The target was a pyridoxamine 5'-phosphate oxidase N-terminal domain-containing protein from a Dehalococcoidia bacterium.

Target (residues without a prefix): MITASLAKFLTDFHKGVLSTRRKNGGSQLSIVTVGLVDDEICFSITERRSKFYNLMRDPICSLLVSQDDWWGYIVVEGEASLQGSFNTDPETLRNLHRTVYRETAGKDHPDWGEFDQAMIDDQRVVVSIEPETVYGTALN

Starting antibody Fv (heavy chain H: and light chain L:, each numbered sequentially): VH: EVQLQQSGAELVKAGASVKLSCPASGLRSSFSFSHWVKQRPEQGLEWIGRIFPAFGDTKFDPKFQGKATITADTSSNTAYLQLSSLTSEDTAVYYCARSKQGPREYWGQGTTLTVSS VL: DIQMTQSSSSFSVSLGDRVTITCKATEDRSYLRAWYQQKPGSAPRLLISGTSRLRTGVPSRFSGSGSGKDYTLSITSLQTEDVATYYCQQMPLDQVTFGGGTKLEIK

Structure prediction before any mutation:
Amino acid sequence: MITASLAKFLTDFHKGVLSTRRKNGGSQLSIVTVGLVDDEICFSITERRSKFYNLMRDPICSLLVSQDDWWGYIVVEGEASLQGSFNTDPETLRNLHRTVYRETAGKDHPDWGEFDQAMIDDQRVVVSIEPETVYGTALN
Amino acid sequence: EVQLQQSGAELVKAGASVKLSCPASGLRSSFSFSHWVKQRPEQGLEWIGRIFPAFGDTKFDPKFQGKATITADTSSNTAYLQLSSLTSEDTAVYYCARSKQGPREYWGQGTTLTVSS
Amino acid sequence: DIQMTQSSSSFSVSLGDRVTITCKATEDRSYLRAWYQQKPGSAPRLLISGTSRLRTGVPSRFSGSGSGKDYTLSITSLQTEDVATYYCQQMPLDQVTFGGGTKLEIK
Repeated sequence: MITASLAKFLTDFHKGVLSTRRKNGGSQLSIVTVGLVDDEICFSITERRSKFYNLMRDPICSLLVSQDDWWGYIVVEGEASLQGSFNTDPETLRNLHRTVYRETAGKDHPDWGEFDQAMIDDQRVVVSIEPETVYGTALN
Repeated sequence: EVQLQQSGAELVKAGASVKLSCPASGLRSSFSFSHWVKQRPEQGLEWIGRIFPAFGDTKFDPKFQGKATITADTSSNTAYLQLSSLTSEDTAVYYCARSKQGPREYWGQGTTLTVSS
Repeated sequence: DIQMTQSSSSFSVSLGDRVTITCKATEDRSYLRAWYQQKPGSAPRLLISGTSRLRTGVPSRFSGSGSGKDYTLSITSLQTEDVATYYCQQMPLDQVTFGGGTKLEIK
């Protein structure tokens, strides 16, 4: 469940560090741009990146989102759900990518046709995390 | 652990409507499809349709257009199948299914619907 | 309309047999393919996704393979508990299609 303070923080800050589990059990860290959609924390990745394969094998992940000055941050732990061409029809996937873009960028894309084609060409996948555990200095 | 706990068996008269439910636990994402599948006695599986709960967006097999309505309540993590103008052809077991990472990974136990004349 | 064709509606088999069930898909997309097992009175169980990816808890005597639009489910040493109906499935771009099913029956 996302609290009002977490929702406010994610409206202002979108750059996060995602931790996924490697096959050997180690952590893989990467940068993602996040947005809040319907109480889910969402971001886009490509099918050919390590984080995609890690999440397909093990959906447990952690996400840190920080203020620009690093004095305030939140950490979200939970399980990821993935929507891509492998499990989602083109029309739903297009709508999902557009919605995630609006929430990460805070605006409409200037050319949705170009955006839609880029999502297809890059084989983009939407990752969504329902928060199970949330902590951090920016929630008090 | 994910569990889909479908509503109990229904005996309904021809011409009526019925609404079947599929509350889920262990999987709360509105970003996972909820599917409904029909199986008449001693017959194969028929996909009815699905909903993407975050958008309320539905798709149906053409055979079920006008017969079936699929809805979801994200606050209760429950998907619903409503069937209208019931006939004996609607007598079947109805399964709900959800996916997290792949094709329909989790299935409910099925709800038996019997349509009486 | 998208169509799925399974090799047979039933097979008479003996315990220990190698059994192969084939399915022809309308599209060559390996990650959209799956095999399900269904026993009488039970919901279907996902055995294989992505043409060959065996699901956790499924015995290793099950395997999947495929080339182009054709893919198969193989059981290398049939056990009593493998007597069931098997369905192939492909998720087309705008709807889901199951094959007609192949029932295994002990001779």

All structures and binding outcomes here were computed predictions, and none was measured.

## Mutant 1

Mutating H:phenylalanine 55 to proline lowered predicted affinity relative to the starting sequence. In CDR-H2, the ring had rested against Thr92, Asn95 and Leu96 on a target helix. The mutant could not be placed reliably, perhaps because proline covers less surface and constrains the loop. H:Phe55 was retained.

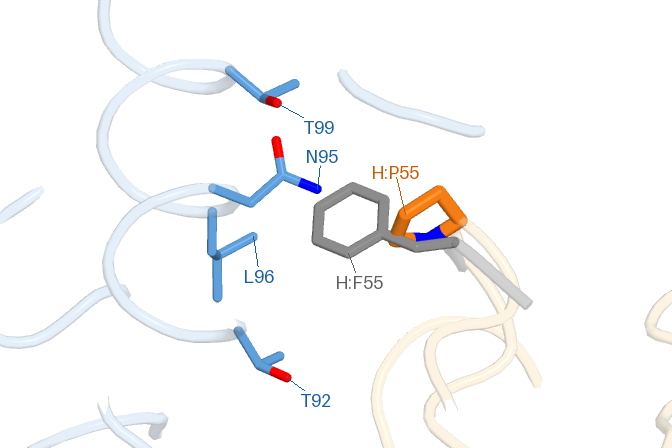
H:Phenylalanine 55 to proline, overlaid on the parent pose, with the old side chain gray, the new one orange and target Thr92, Asn95, Leu96 and Thr99 blue. Each close-up shows one of several predicted models, with close polar atoms joined by dashes; the text follows the consensus of the predictions, so the two can differ.

## Mutant 2

Incorporating H:arginine 28 to leucine reduced modelled affinity. This CDR-H1 arginine had only grazed Glu130, yet the mutant had no dependable pose. So slight a contact did not explain the loss, and H:Arg28 stayed.

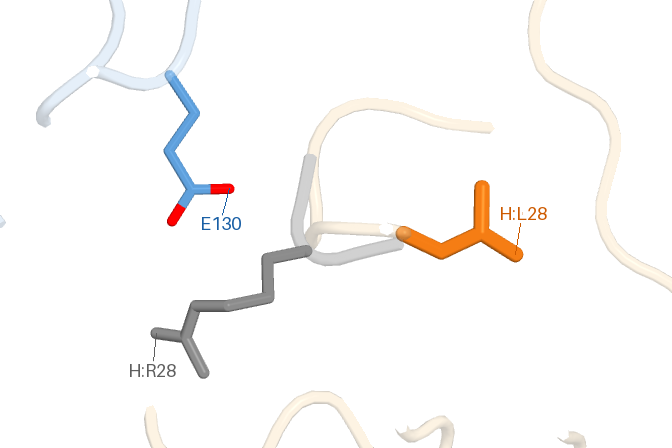
H:Arginine 28 to leucine, overlaid on the parent pose beside target Glu130.

## Mutant 3

With H:lysine 100 to arginine and L:methionine 91 to isoleucine present, the predicted hold on the target tightened. In CDR-H3, H:Arg100 kept lysine's salt bridge to Glu79, added packing against Pro59 and Glu79 through Ser81, and hydrogen-bonded to the backbones of Glu79 and Leu82. In CDR-L3, L:Ile91 only brushed Phe86 and Asn87, whereas methionine had packed against Asn87. Arginine seemed the likelier contributor, though it was not tested alone. Both mutations entered the parent sequence.

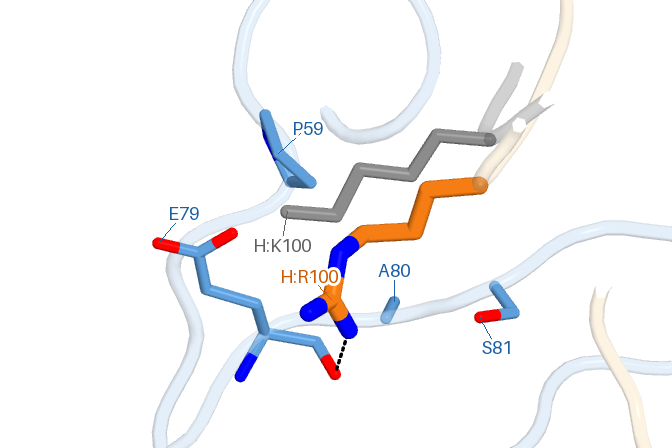
H:Lysine 100 to arginine, with target Pro59, Glu79, Ala80 and Ser81.

## Mutant 4

L:Tyrosine 31 to phenylalanine came out far behind the parent sequence in the prediction. The CDR-L1 tyrosine had lain against the target's Phe52 and Phe86, and no reliable pose emerged without its hydroxyl. Those ring contacts did not account for so large a loss. L:Tyr31 was kept.

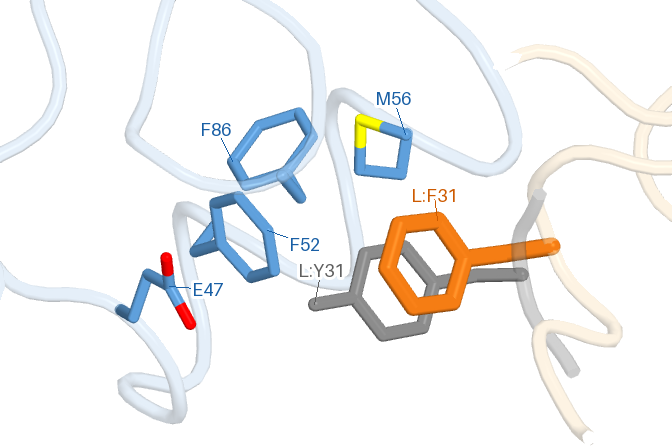
L:Tyrosine 31 to phenylalanine, with target Glu47, Phe52, Met56 and Phe86.

## Mutant 5

Following H:serine 29 to glutamate, H:serine 32 to proline and L:isoleucine 91 to leucine, computed affinity decreased sharply. H:Ser29 had hydrogen-bonded to Glu40, while the other two residues made only glancing contacts. The mutant's placement was uncertain. A carboxylate beside Glu40 may have been repelled, or proline may have distorted CDR-H1, but the effects were not separated. All three mutations were dropped.

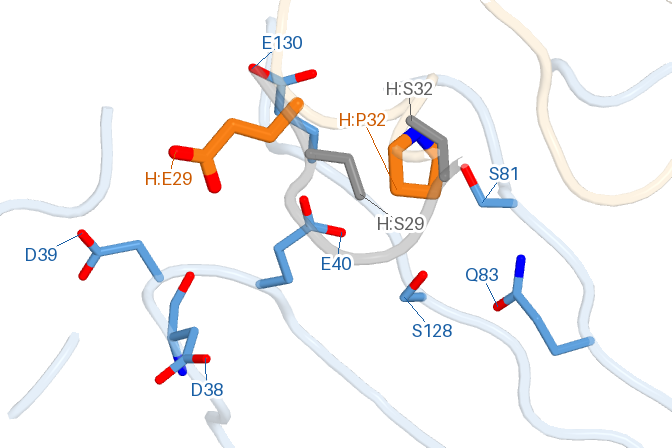
H:Serine 29 to glutamate and H:serine 32 to proline, overlaid on the parent pose near target Asp38, Glu40, Ser81 and Gln83.

## Mutant 6

The H:glutamine 101 to proline mutant's predicted affinity increased. Glutamine had packed against Met56, Pro59 and Leu82, whereas proline met Gln83 in a shifted pose. H:Arg100 gained a salt bridge to Glu40, H:Ser30 a backbone hydrogen bond to Asp38, and H:Phe31 contact with Thr99. CDR-H1 gave up hydrogen bonds to Glu40 and Glu130 and packing against Glu40. Proline may have stiffened CDR-H3 in a shape suited to the new pose, and it was carried forward.

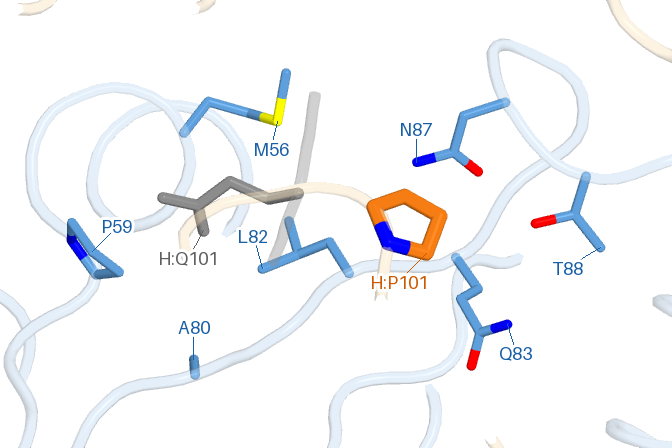
H:Glutamine 101 to proline, with target Met56, Pro59, Leu82 and Gln83.

## Mutant 7

Against the parent sequence, H:serine 29 to asparagine, H:phenylalanine 31 to lysine and H:phenylalanine 52 to threonine greatly lowered predicted affinity. H:Phe31 had nestled among Val37, Asp38, Leu96 and Thr99, H:Phe52 had covered Thr92, and H:Ser29 had skimmed Asp38 and Glu40. No trustworthy pose remained. Removing both rings plausibly cost hydrophobic packing, although no single mutation could be blamed. None was kept.

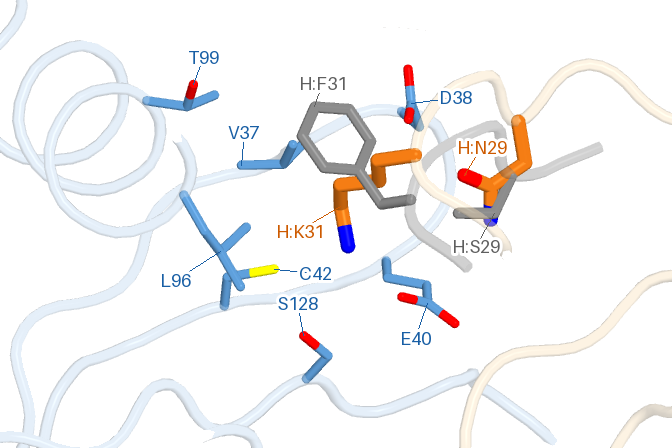
H:Phenylalanine 31 to lysine and H:serine 29 to asparagine, with target Val37, Asp38, Glu40 and Leu96.

## Mutant 8

Introducing H:glycine 26 to arginine reduced expected affinity. Glycine had made no lasting contact, while arginine reached Met1, and H:Phe31 exchanged Thr99 for Cys42, Val126 and Ser128. The added contacts left the decline unexplained, though CDR-H1 may have relied on glycine's backbone freedom. The parent sequence was unchanged.

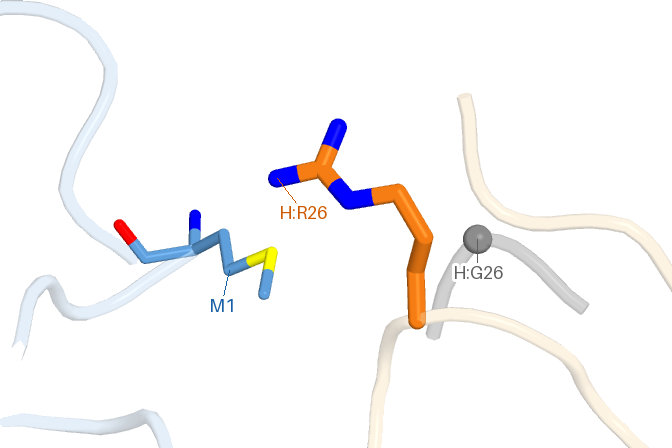
H:Glycine 26 to arginine, with target Met1.

## Mutant 9

With H:alanine 54 to lysine and H:aspartate 57 to threonine in CDR-H2, the modelled hold tightened. H:Lys54 formed a salt bridge to Asp38 where alanine had lacked a steady partner. H:Thr57 preserved the hydrogen bond to Thr92 and added packing against Glu91. Nearby, H:Phe31 traded Thr99 for Glu40, Cys42 and Ser128, and H:Ser30 lost its bond to Asp38. Both mutations made the loop's net charge more positive, which probably suited this acidic surface, and both were adopted.

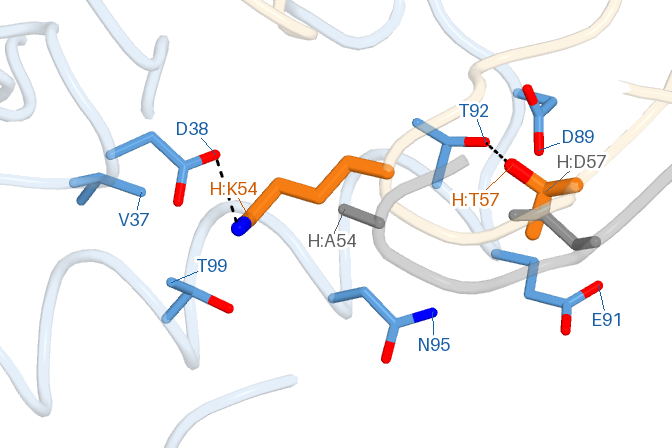
H:Alanine 54 to lysine and H:aspartate 57 to threonine, with target Asp38, Asp89, Glu91 and Thr92.

## Mutant 10

L:Arginine 53 to tyrosine came out about level with the parent sequence in predicted affinity. This CDR-L2 position kept its contact with Pro59 and added Arg57, while H:Phe33 picked up Thr88. The extra packing brought no clear benefit, so L:Arg53 remained.

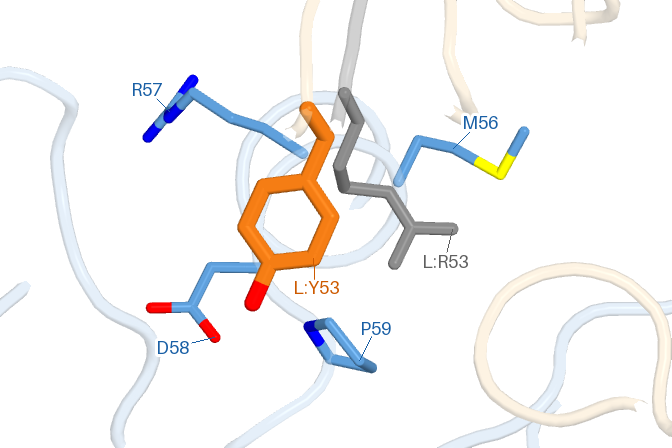
L:Arginine 53 to tyrosine, with target Met56, Arg57, Asp58 and Pro59.

## Mutant 11

After L:aspartate 94 to glycine, computed affinity increased over the parent sequence. The CDR-L3 aspartate had sat at the fringe of Asp89 and Pro90. Glycine lightly touched Asn87, Thr88 and Asp89, and H:Phe33 gained packing against Thr92. Relief of repulsion from Asp89 or a more flexible backbone could have been responsible. L:Gly94 was carried forward.

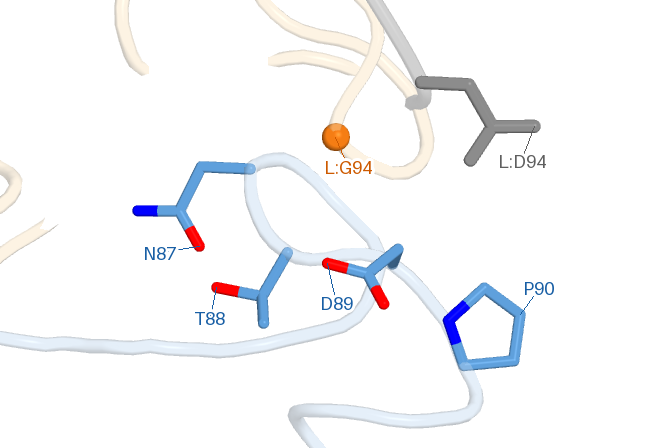
L:Aspartate 94 to glycine, with target Asn87, Thr88, Asp89 and Pro90.

## Mutant 12

For the mutant combining L:arginine 29 to valine and L:tyrosine 31 to phenylalanine, predicted affinity decreased. Valine replaced neither arginine's salt bridge to Glu47 nor its hydrogen bond to Ser85. L:Phe31 kept Met56 and Phe86 but lost the target's Glu47 and Phe52, and L:Leu32 came away from Phe86 and Asn87. A new salt bridge from L:Arg55 to Glu79 apparently did not offset the looser CDR-L1. Neither mutation was kept.

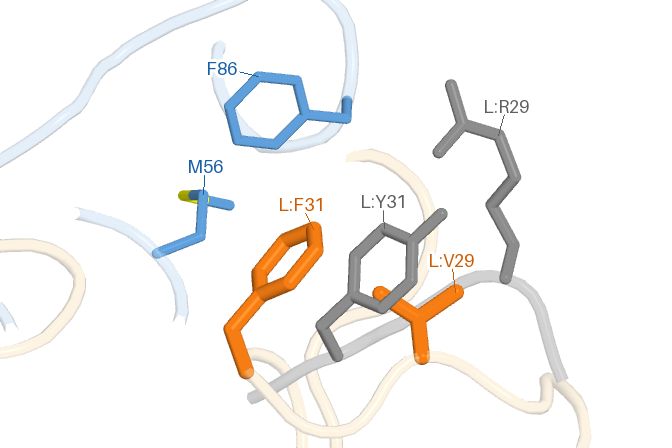
L:Arginine 29 to valine and L:tyrosine 31 to phenylalanine near target Met56 and Phe86, with the parent overlaid on the mutant's pose.

## Mutant 13

Together, L:arginine 29 to lysine, L:tyrosine 31 to tryptophan and L:glycine 94 to threonine lowered modelled affinity. Lysine lost Glu47 and Ser85 despite keeping the charge, suggesting that arginine's reach or hydrogen-bonding geometry mattered. Tryptophan, like phenylalanine, retained only Met56 and Phe86, and threonine lost glycine's faint contacts. The salt bridge from H:Arg28 to Asp39 also disappeared. The individual costs were unresolved, and the parent sequence stood.

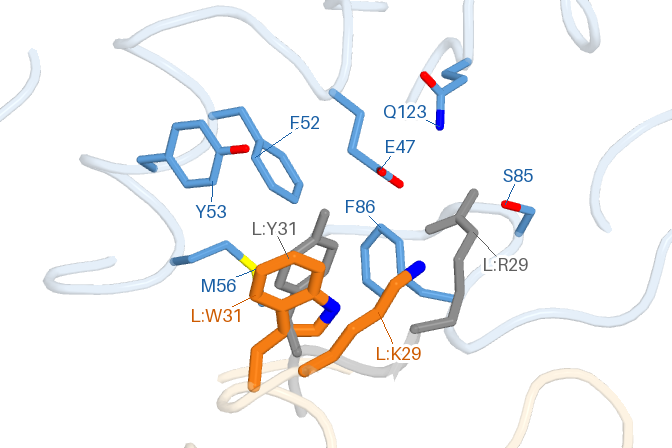
L:Arginine 29 to lysine and L:tyrosine 31 to tryptophan, with target Glu47, Phe52, Met56, Ser85 and Phe86.

## Mutant 14

Incorporating H:phenylalanine 33 to tyrosine, H:proline 53 to leucine and L:leucine 93 to lysine boosted predicted affinity. H:Tyr33 stayed against Thr92 and added packing and a hydrogen bond with Gln83. At L:Lys93, a bond between backbones moved from Ser85 to Phe86. H:Leu53, like proline, had no stable target contact. Elsewhere, H:Arg100 gained a salt bridge to Glu130 and L:Tyr31 bonded to the Leu82 backbone, while H:Arg28 lost Asp39. The new polar contacts may have helped, but credit could not be divided. All three mutations were adopted.

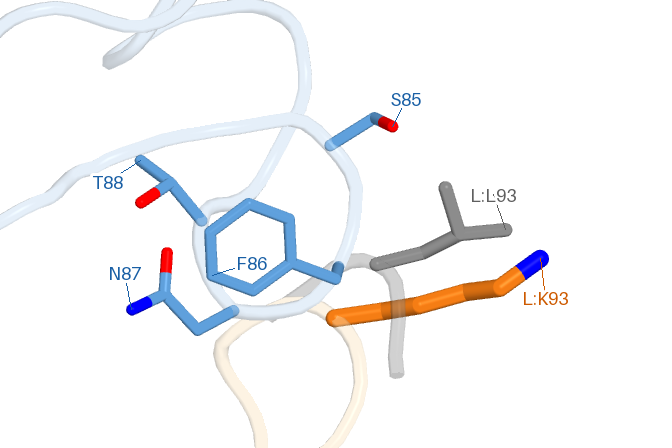
L:Leucine 93 to lysine, with target Ser85, Phe86, Asn87 and Thr88.

## Mutant 15

With H:phenylalanine 31 to leucine, the predicted hold stayed about the same. Leucine retained Val37 and Glu40 but gave up Asp38, Cys42 and Leu96. H:Ser29 gained a hydrogen bond to Glu40, while L:Tyr31 lost its bond to Leu82. A smaller hydrophobic side chain thus appeared sufficient but offered no advantage, and H:Phe31 stayed.

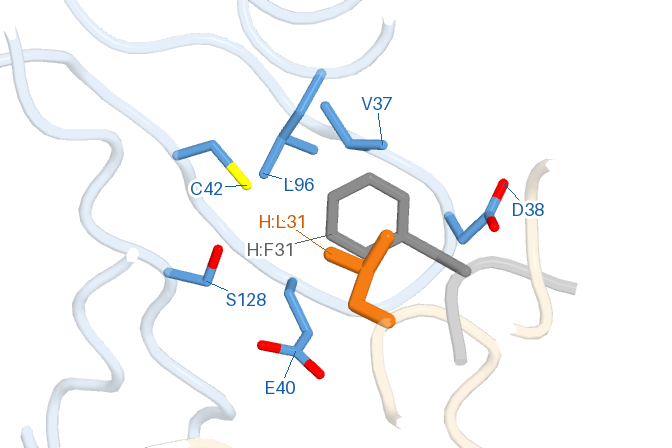
H:Phenylalanine 31 to leucine, with target Val37, Asp38, Glu40, Cys42 and Leu96.

## What the predictions favored

Mutant 14 was the best design, with predicted binding far better than at the start. It combined its own mutations with those of mutants 3, 6, 9 and 11.

Final sequence: VH: EVQLQQSGAELVKAGASVKLSCPASGLRSSFSYSHWVKQRPEQGLEWIGRIFLKFGTTKFDPKFQGKATITADTSSNTAYLQLSSLTSEDTAVYYCARSRPGPREYWGQGTTLTVSS VL: DIQMTQSSSSFSVSLGDRVTITCKATEDRSYLRAWYQQKPGSAPRLLISGTSRLRTGVPSRFSGSGSGKDYTLSITSLQTEDVATYYCQQIPKGQVTFGGGTKLEIK

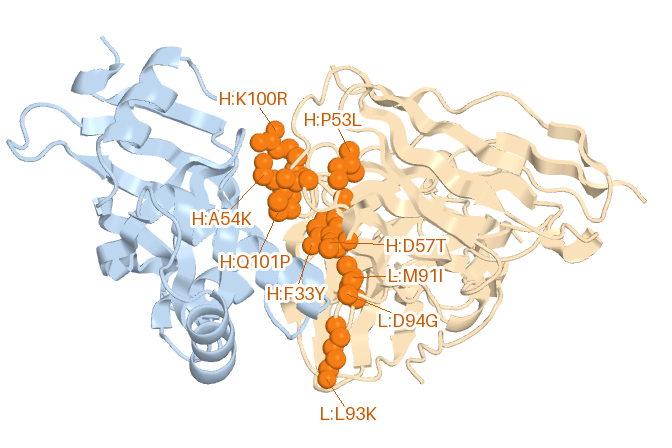
The final complex, with the target pale blue, the binder pale orange and side chains that differ from the start as orange spheres.

The predictions favored basic side chains facing the target's many carboxylates. H:Arg100 paired with Asp39, Glu40 and Glu130, H:Arg104 with Glu130 and Glu132, H:Lys54 with Asp38, H:Arg50 with Asp89, L:Arg29 with Glu47, and L:Arg55 with Glu79.

They also favored hydrophobic cover over Val37 and the helix bearing Thr92 and Leu96, supplied by H:Phe52, H:Phe55 and H:Phe31, with leucine tolerated at the last of these. Tyrosine combined packing and hydrogen bonding at H:Tyr33, against Gln83, and at L:Tyr31, against Met56, Leu82 and Phe86. Compact, uncharged residues suited three other sites: H:Pro101 beside Gln83, H:Thr57 beside Thr92 and L:Gly94 beside Asn87.

Individually, the predictions disfavored proline in place of H:Phe55, leucine for H:Arg28, phenylalanine for L:Tyr31 and arginine for H:Gly26, so added positive charge did not help everywhere. Less directly, they argued against putting acidic residues near target carboxylates, replacing L:Arg29, or exchanging the heavy chain's hydrophobic contacts for polar ones.